# Side-chain substitutions in a minibinder against a YlxP-like protein

The target is a YlxP-like protein, a small protein containing both helices and strands. The site runs along one helix, through a loop and onto the following strand, mixing charged side chains with exposed hydrophobic ones.

Target sequence: MWIGWIEFDLLMGDVHSLKQKRSLVRPVVAELRRKFPVSAAEVGHLDLHRRALVGASVVAADRAHVVDVLDEIERLVAFRPEFELLSAHRDMLRSDEE

The binder, 92 residues long, faces this surface with its first two helices.

Starting design: MSEEELEEARHKANTKEMDKLLREFLRLNGEIILRWADNDPERYERVKGKLDEARRRFYETFKAYFANLDADAEKVKRELQELIEVLKELLQ

In silico complex, binder last:
Amino acid sequence: MWIGWIEFDLLMGDVHSLKQKRSLVRPVVAELRRKFPVSAAEVGHLDLHRRALVGASVVAADRAHVVDVLDEIERLVAFRPEFELLSAHRDMLRSDEE
Amino acid sequence: MSEEELEEARHKANTKEMDKLLREFLRLNGEIILRWADNDPERYERVKGKLDEARRRFYETFKAYFANLDADAEKVKRELQELIEVLKELLQ
Repeated sequence: MWIGWIEFDLLMGDVHSLKQKRSLVRPVVAELRRKFPVSAAEVGHLDLHRRALVGASVVAADRAHVVDVLDEIERLVAFRPEFELLSAHRDMLRSDEE
Repeated sequence: MSEEELEEARHKANTKEMDKLLREFLRLNGEIILRWADNDPERYERVKGKLDEARRRFYETFKAYFANLDADAEKVKRELQELIEVLKELLQ
């Protein structure tokens, strides 16, 4: 089994409360969950109102499918106008590797 | 192999190249913001106009490729690469 993940470090301008941040972040997390076979969540910077770490993970039988899904996810997040994407870190491993 | 199958394979190969260019562009954009937006605001202000225009053009060009199967892939790649070079120059 191949497991892949990607983490996005997102910056938002003109956001001044956690409520306002959630209104921007929750829709992209929901869209990732809806469009892709992934587990997705906000996973960091939870107490910062202008920053969010969003993660997504995928399991698949082959490595190429994991790469394809992560590439599509990255395109979706990169095109969101409400965020400045500071970094996107990804990795993969086979479940039997140590 | 049918003509349709050949065209799909070419589009898939071009898409992989476009994704590679997107990853490089995003890395450079993030580096500029992380280095300067808070830490060297005078330098950031000097480059911000060029950075914003390069981002706008990159994302518009990239999206247009996926919206139009008739897009000239080599022209798109050249334009994306030029915008990557703009960001590299801003980092110098």

All structures and binding effects here are computed rather than measured, reflecting how a structure prediction model judges each interface. Every step makes one substitution in the running best, and only favored substitutions are carried forward.

## Step 1: L26Q

Binder L26, on helix 1, lies against target E74, A78 and L85. Glutamine here is predicted to impair binding, so the starting design remains the running best. The variant cannot be placed reliably, which leaves the reason uncertain.

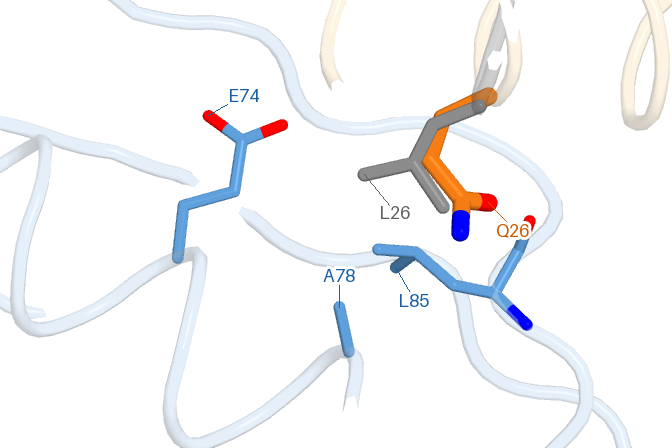
L26Q beside target E74, A78 and L85, with the old side chain gray, the new one orange and target residues blue. Here and below, any dashes link polar atoms that lie close in one sampled model; a bond that most other predictions lack is treated as absent in the text.

## Step 2: Y59T

On helix 2, binder Y59 rests on F79 in the target's loop. The calculation favors threonine, and this variant becomes the running best. T59 still meets F79, and binder L22 now reaches it too. A smaller side chain may let that ring settle better between the binder's helices.

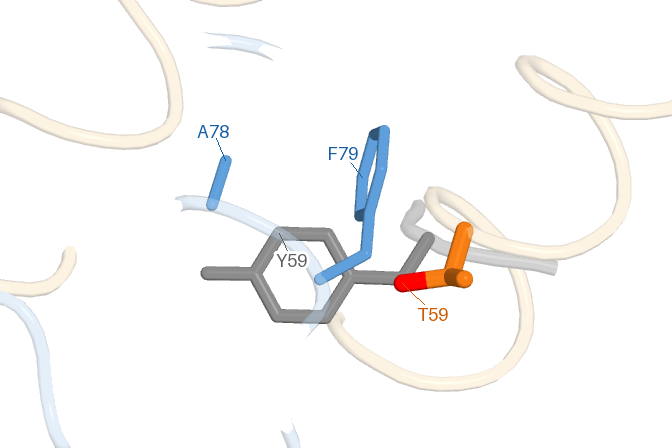
Y59T with target A78 and F79.

## Step 3: D19K

Binder D19, on helix 1, forms a salt bridge with target R75 while sitting against the like-charged D71. Lysine is strongly disfavored by the calculation, and D19 stays. No dependable pose emerges, but repulsion from R75 plausibly outweighs any attraction to D71.

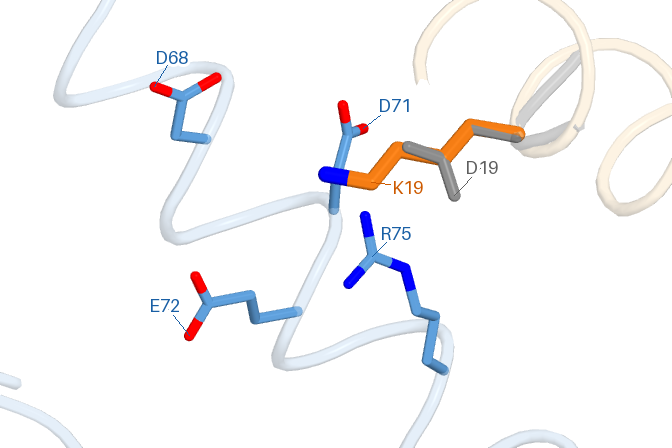
D19K laid onto the earlier design's pose, with target D68, D71, E72 and R75.

## Step 4: G30A

Binder G30, on helix 1, only grazes L85 and L86 on the target's strand. Alanine is predicted to improve binding and joins Y59T in the running best. Its methyl group packs against L86; meanwhile binder N29 gains a hydrogen bond to target E84, and binder L26 loses contact with target E74. Alanine probably fills a small gap and may also steady the helix.

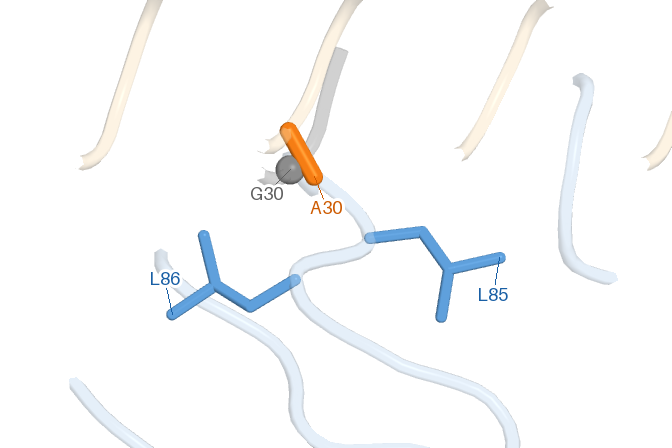
G30A with target L85 and L86.

## Step 5: L34Q

One turn along, binder L34 also touches target L86. With glutamine, the design is less likely to bind, by the model, so leucine stays. Q34 hardly reaches L86, suggesting that a polar amide covers this hydrophobic spot poorly.

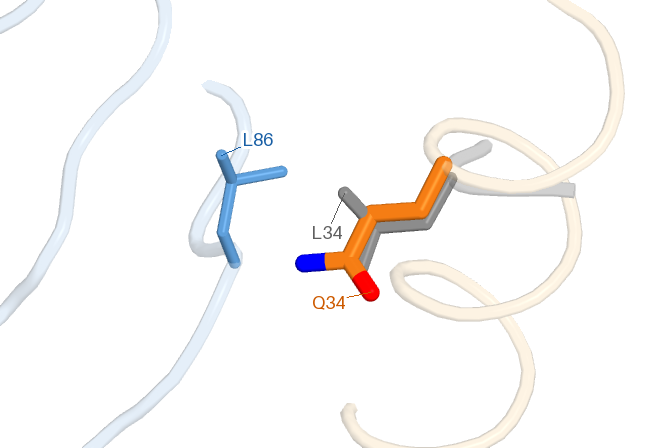
L34Q with target L86.

## Step 6: D19Y

Tyrosine now replaces binder D19, which pairs with target R75 next to D71. The substitution is predicted to impair binding and is dropped. Y19 packs against both residues and hydrogen-bonds to R75, but offers no charge. Taken with the lysine result, this suggests that the salt bridge matters more than extra packing.

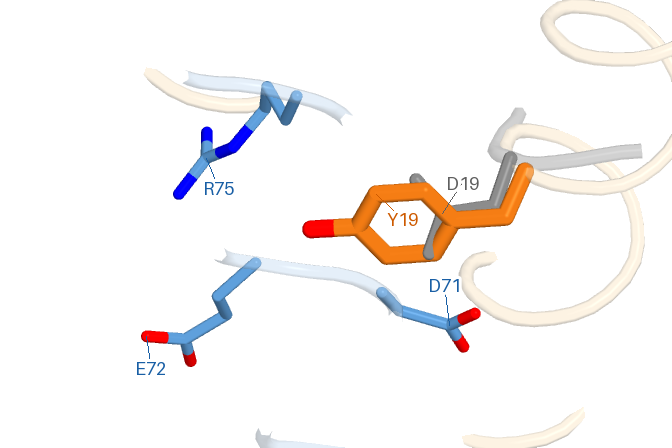
D19Y with target D71, E72 and R75.

## Step 7: R23N

Binder R23, on helix 1, makes a salt bridge to target D71 and lies along E74, near the target's positive R90. The calculation strongly disfavors asparagine, and arginine is retained. N23 merely brushes E74. Short and neutral, it gives up both the charge pair and most of the packing, which likely accounts for the cost.

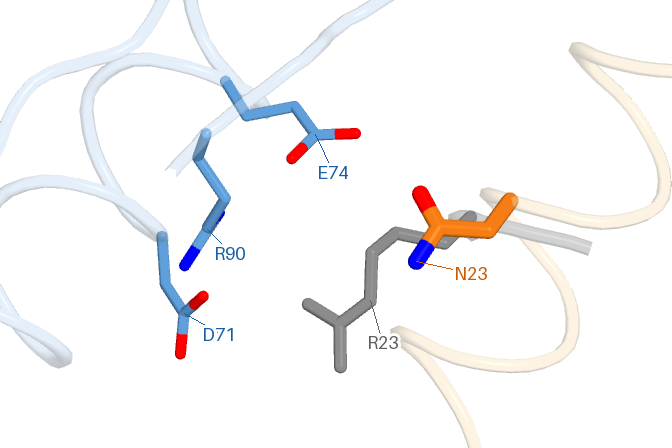
R23N with target D71, E74 and R90.

## Step 8: L26N

In the running best, binder L26 contacts target A78 and L85. Asparagine leaves predicted binding about the same and is not adopted. N26 keeps only L85, while binder R55 gains hydrogen bonds to the backbone of target A78 and R80, and binder D52 approaches the like-charged target E84. Gains and losses may cancel. Why glutamine fares worse is unclear, though that test uses a different background.

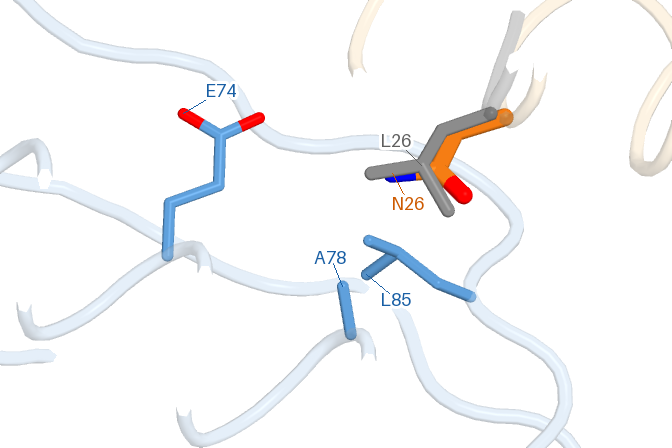
L26N with target E74, A78 and L85.

## Step 9: L51K

Binder L51, on helix 2, has no consistent contact with the target. Lysine makes the design more likely to bind, by the model, and enters the running best. K51 forms a salt bridge with target E84, the probable source of the gain. Binder R55 also picks up hydrogen bonds to the backbone of target A78 and R80, and the added positive charge may offset binder D52 coming close to E84.

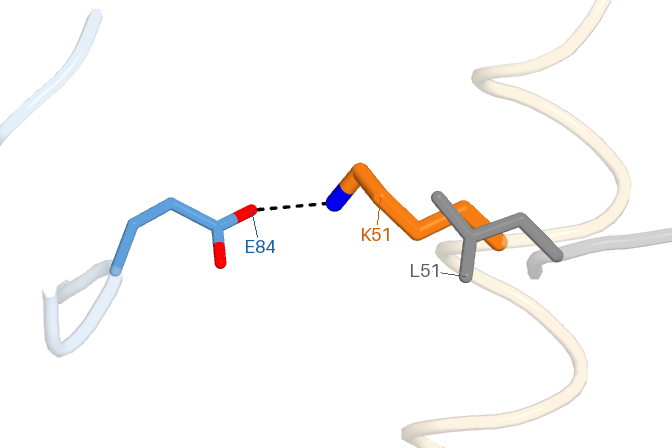
L51K with target E84.

## Step 10: L22Q

Binder L22, on helix 1, nestles among target R75, A78 and F79. Glutamine is disfavored by the calculation and set aside. Q22 only skims those residues and E74. The running best's salt bridges from binder K12 and K16 to target D68 also disappear, as does the contact of binder L26 with target L85. Leucine seems to help seat the whole helix.

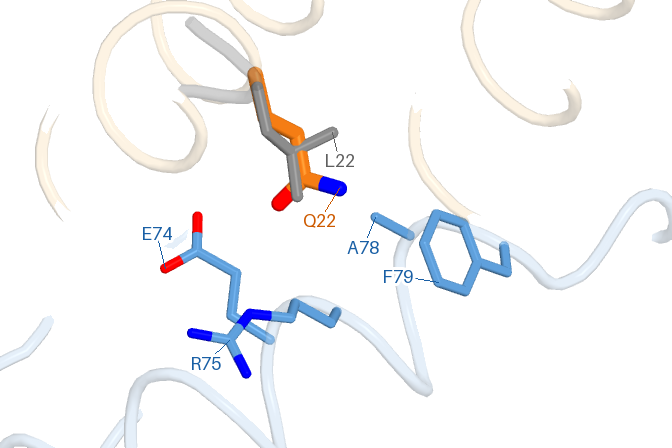
L22Q with target E74, R75, A78 and F79.

## Step 11: T59Y

Binder T59, which touches target F79, reverts to the original tyrosine. This is predicted to impair binding, so threonine remains. Y59 still contacts F79, but the salt bridge between binder K12 and target D68 is lost. The bulkier ring may shift how the binder sits, consistent with step 2.

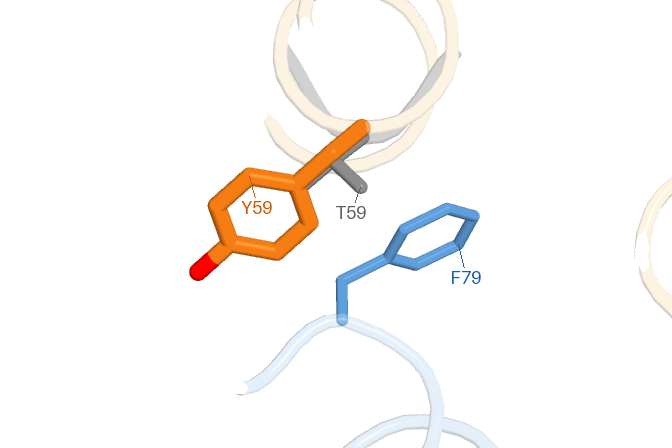
T59Y with target F79.

## Step 12: F62E

On helix 2, binder F62 packs against target R75 and F79. Glutamate makes the design far less likely to bind, by the model, and is not kept. There is no trustworthy pose to inspect. Although an acid could pair with R75, placing a charge where an aromatic ring covers F79 is presumably too costly.

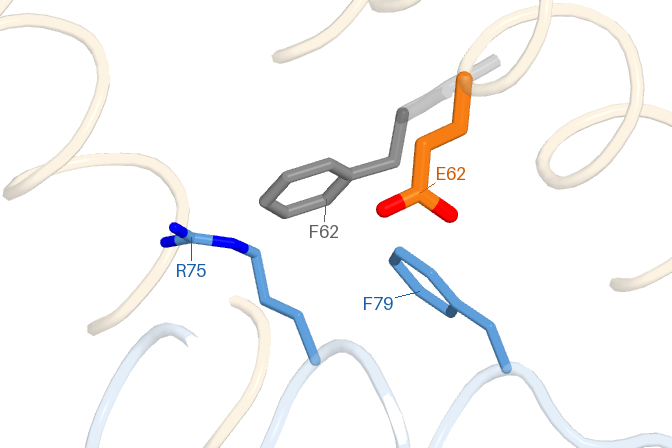
F62E laid onto the earlier design's pose, with target R75 and F79.

## Step 13: W36F

Binder W36, on helix 1, makes no lasting target contact. The calculation is essentially indifferent to phenylalanine, and the running best keeps tryptophan. F36 does not engage the target either, so the swap probably leaves the interface undisturbed.

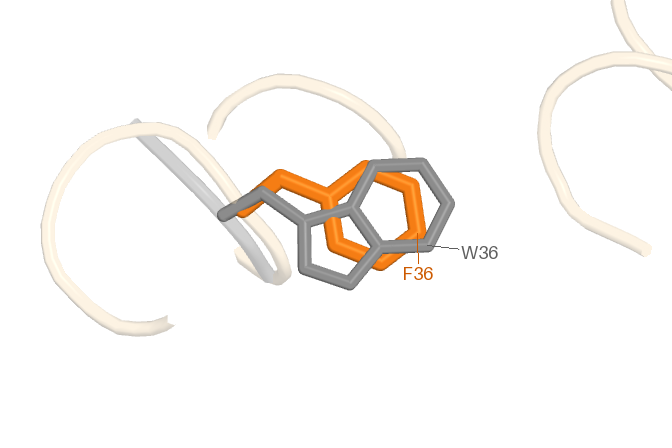
W36F, with no target residue close enough to be drawn.

## Step 14: R55E

From helix 2, binder R55 hydrogen-bonds to the backbone of target A78, R80 and F83 and forms a salt bridge with E84. Glutamate is predicted to impair binding severely, so arginine stays. The variant's placement is uncertain, but glutamate cannot donate those hydrogen bonds and would be expected to repel E84.

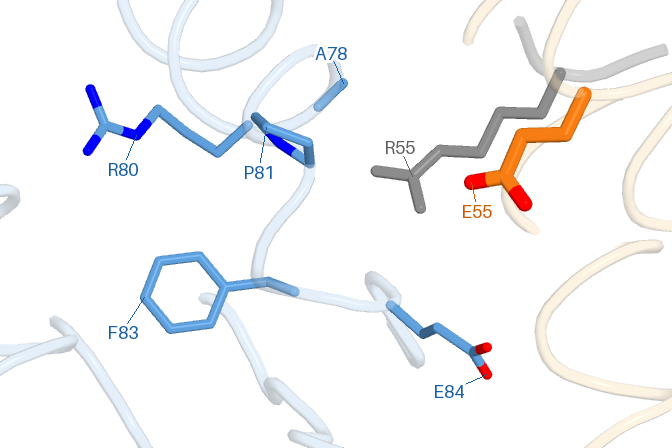
R55E with target A78, R80, P81, F83 and E84.

## Step 15: L26Y

Binder L26, still against target A78 and L85, is changed to tyrosine. Predicted binding is about unchanged, and leucine is retained. Y26 keeps L85 and trades A78 for packing and a hydrogen bond with target E74, which also gains a salt bridge from binder R23. These polar gains may merely offset the lost packing and the cost of displacing water.

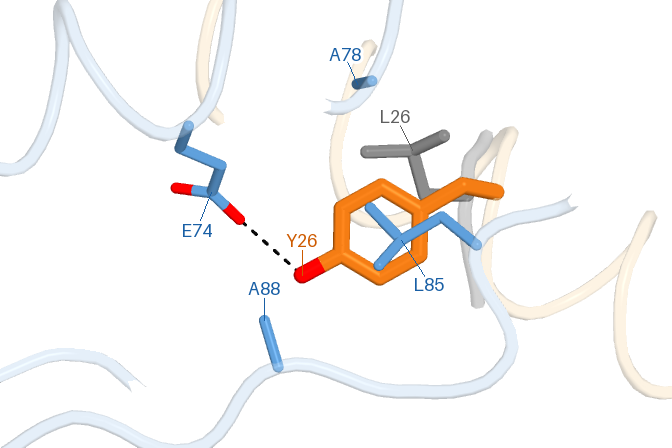
L26Y with target E74, A78, L85 and A88.

## Step 16: F66L

Binder F66, on helix 2, leans on target R75. Leucine is favored by the calculation and is carried into the running best. L66 makes only glancing contact with target R75 and F79, so the contacts do not explain the gain. Relief of crowding is one possibility.

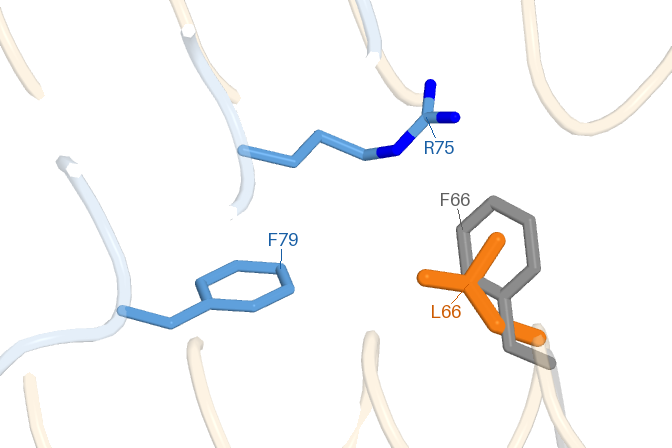
F66L with target R75 and F79.

## Step 17: K51H

Binder K51 pairs with target E84. Histidine is predicted to impair binding greatly, and lysine remains. H51 has no stable target contact; binder L22 and R55 both lose hold of target A78, and binder D52 moves away from E84. Shorter and mostly neutral, histidine probably cannot sustain the salt bridge, though that alone may not explain so large a drop.

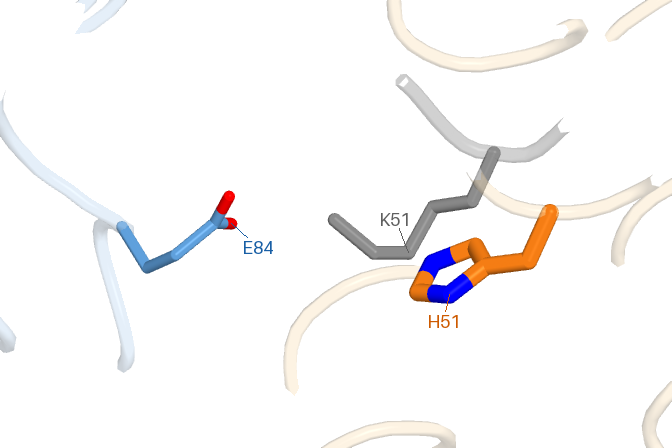
K51H with target E84.

## The final design: G30A+L51K+Y59T+F66L

The overall best is the design from step 16, which is far more likely to bind than the start, by the model, and has a confidently predicted interface.

Final sequence: MSEEELEEARHKANTKEMDKLLREFLRLNAEIILRWADNDPERYERVKGKKDEARRRFTETFKAYLANLDADAEKVKRELQELIEVLKELLQ

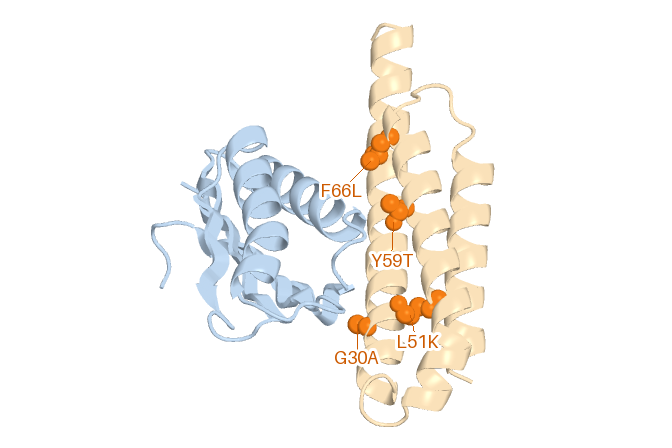
The final complex, with the target pale blue, the binder pale orange and the side chains of G30A+L51K+Y59T+F66L as orange spheres.

## What this target wants from a binder

The predictions favor matched charges on either side of a hydrophobic center. Along the target's helix, binder D19 supplies an acid for target R75, and binder R23 a long basic side chain for target D71. At the loop and strand, binder K51 and R55 converge on target E84, with the arginine also gripping the target's backbone. Reversing the charge at binder positions 19 or 55, or using shorter, largely neutral residues at 23 or 51, carries a large predicted cost.

In the center, the calculation prefers nonpolar side chains to the polar replacements tried at binder L22 and F62, around target R75 and F79. Near target L86, it favors binder A30 over glycine and L34 over glutamine, although L34 is not a steady contact in the final model.

Large rings are best avoided at binder positions 59 and 66, where the predictions favor threonine and leucine. Binder position 26 tolerates asparagine or tyrosine, though glutamine is disfavored in the starting design, and position 36 accepts either aromatic residue tried. Extra contacts alone do not ensure better predicted binding; charge and fit appear to count for more.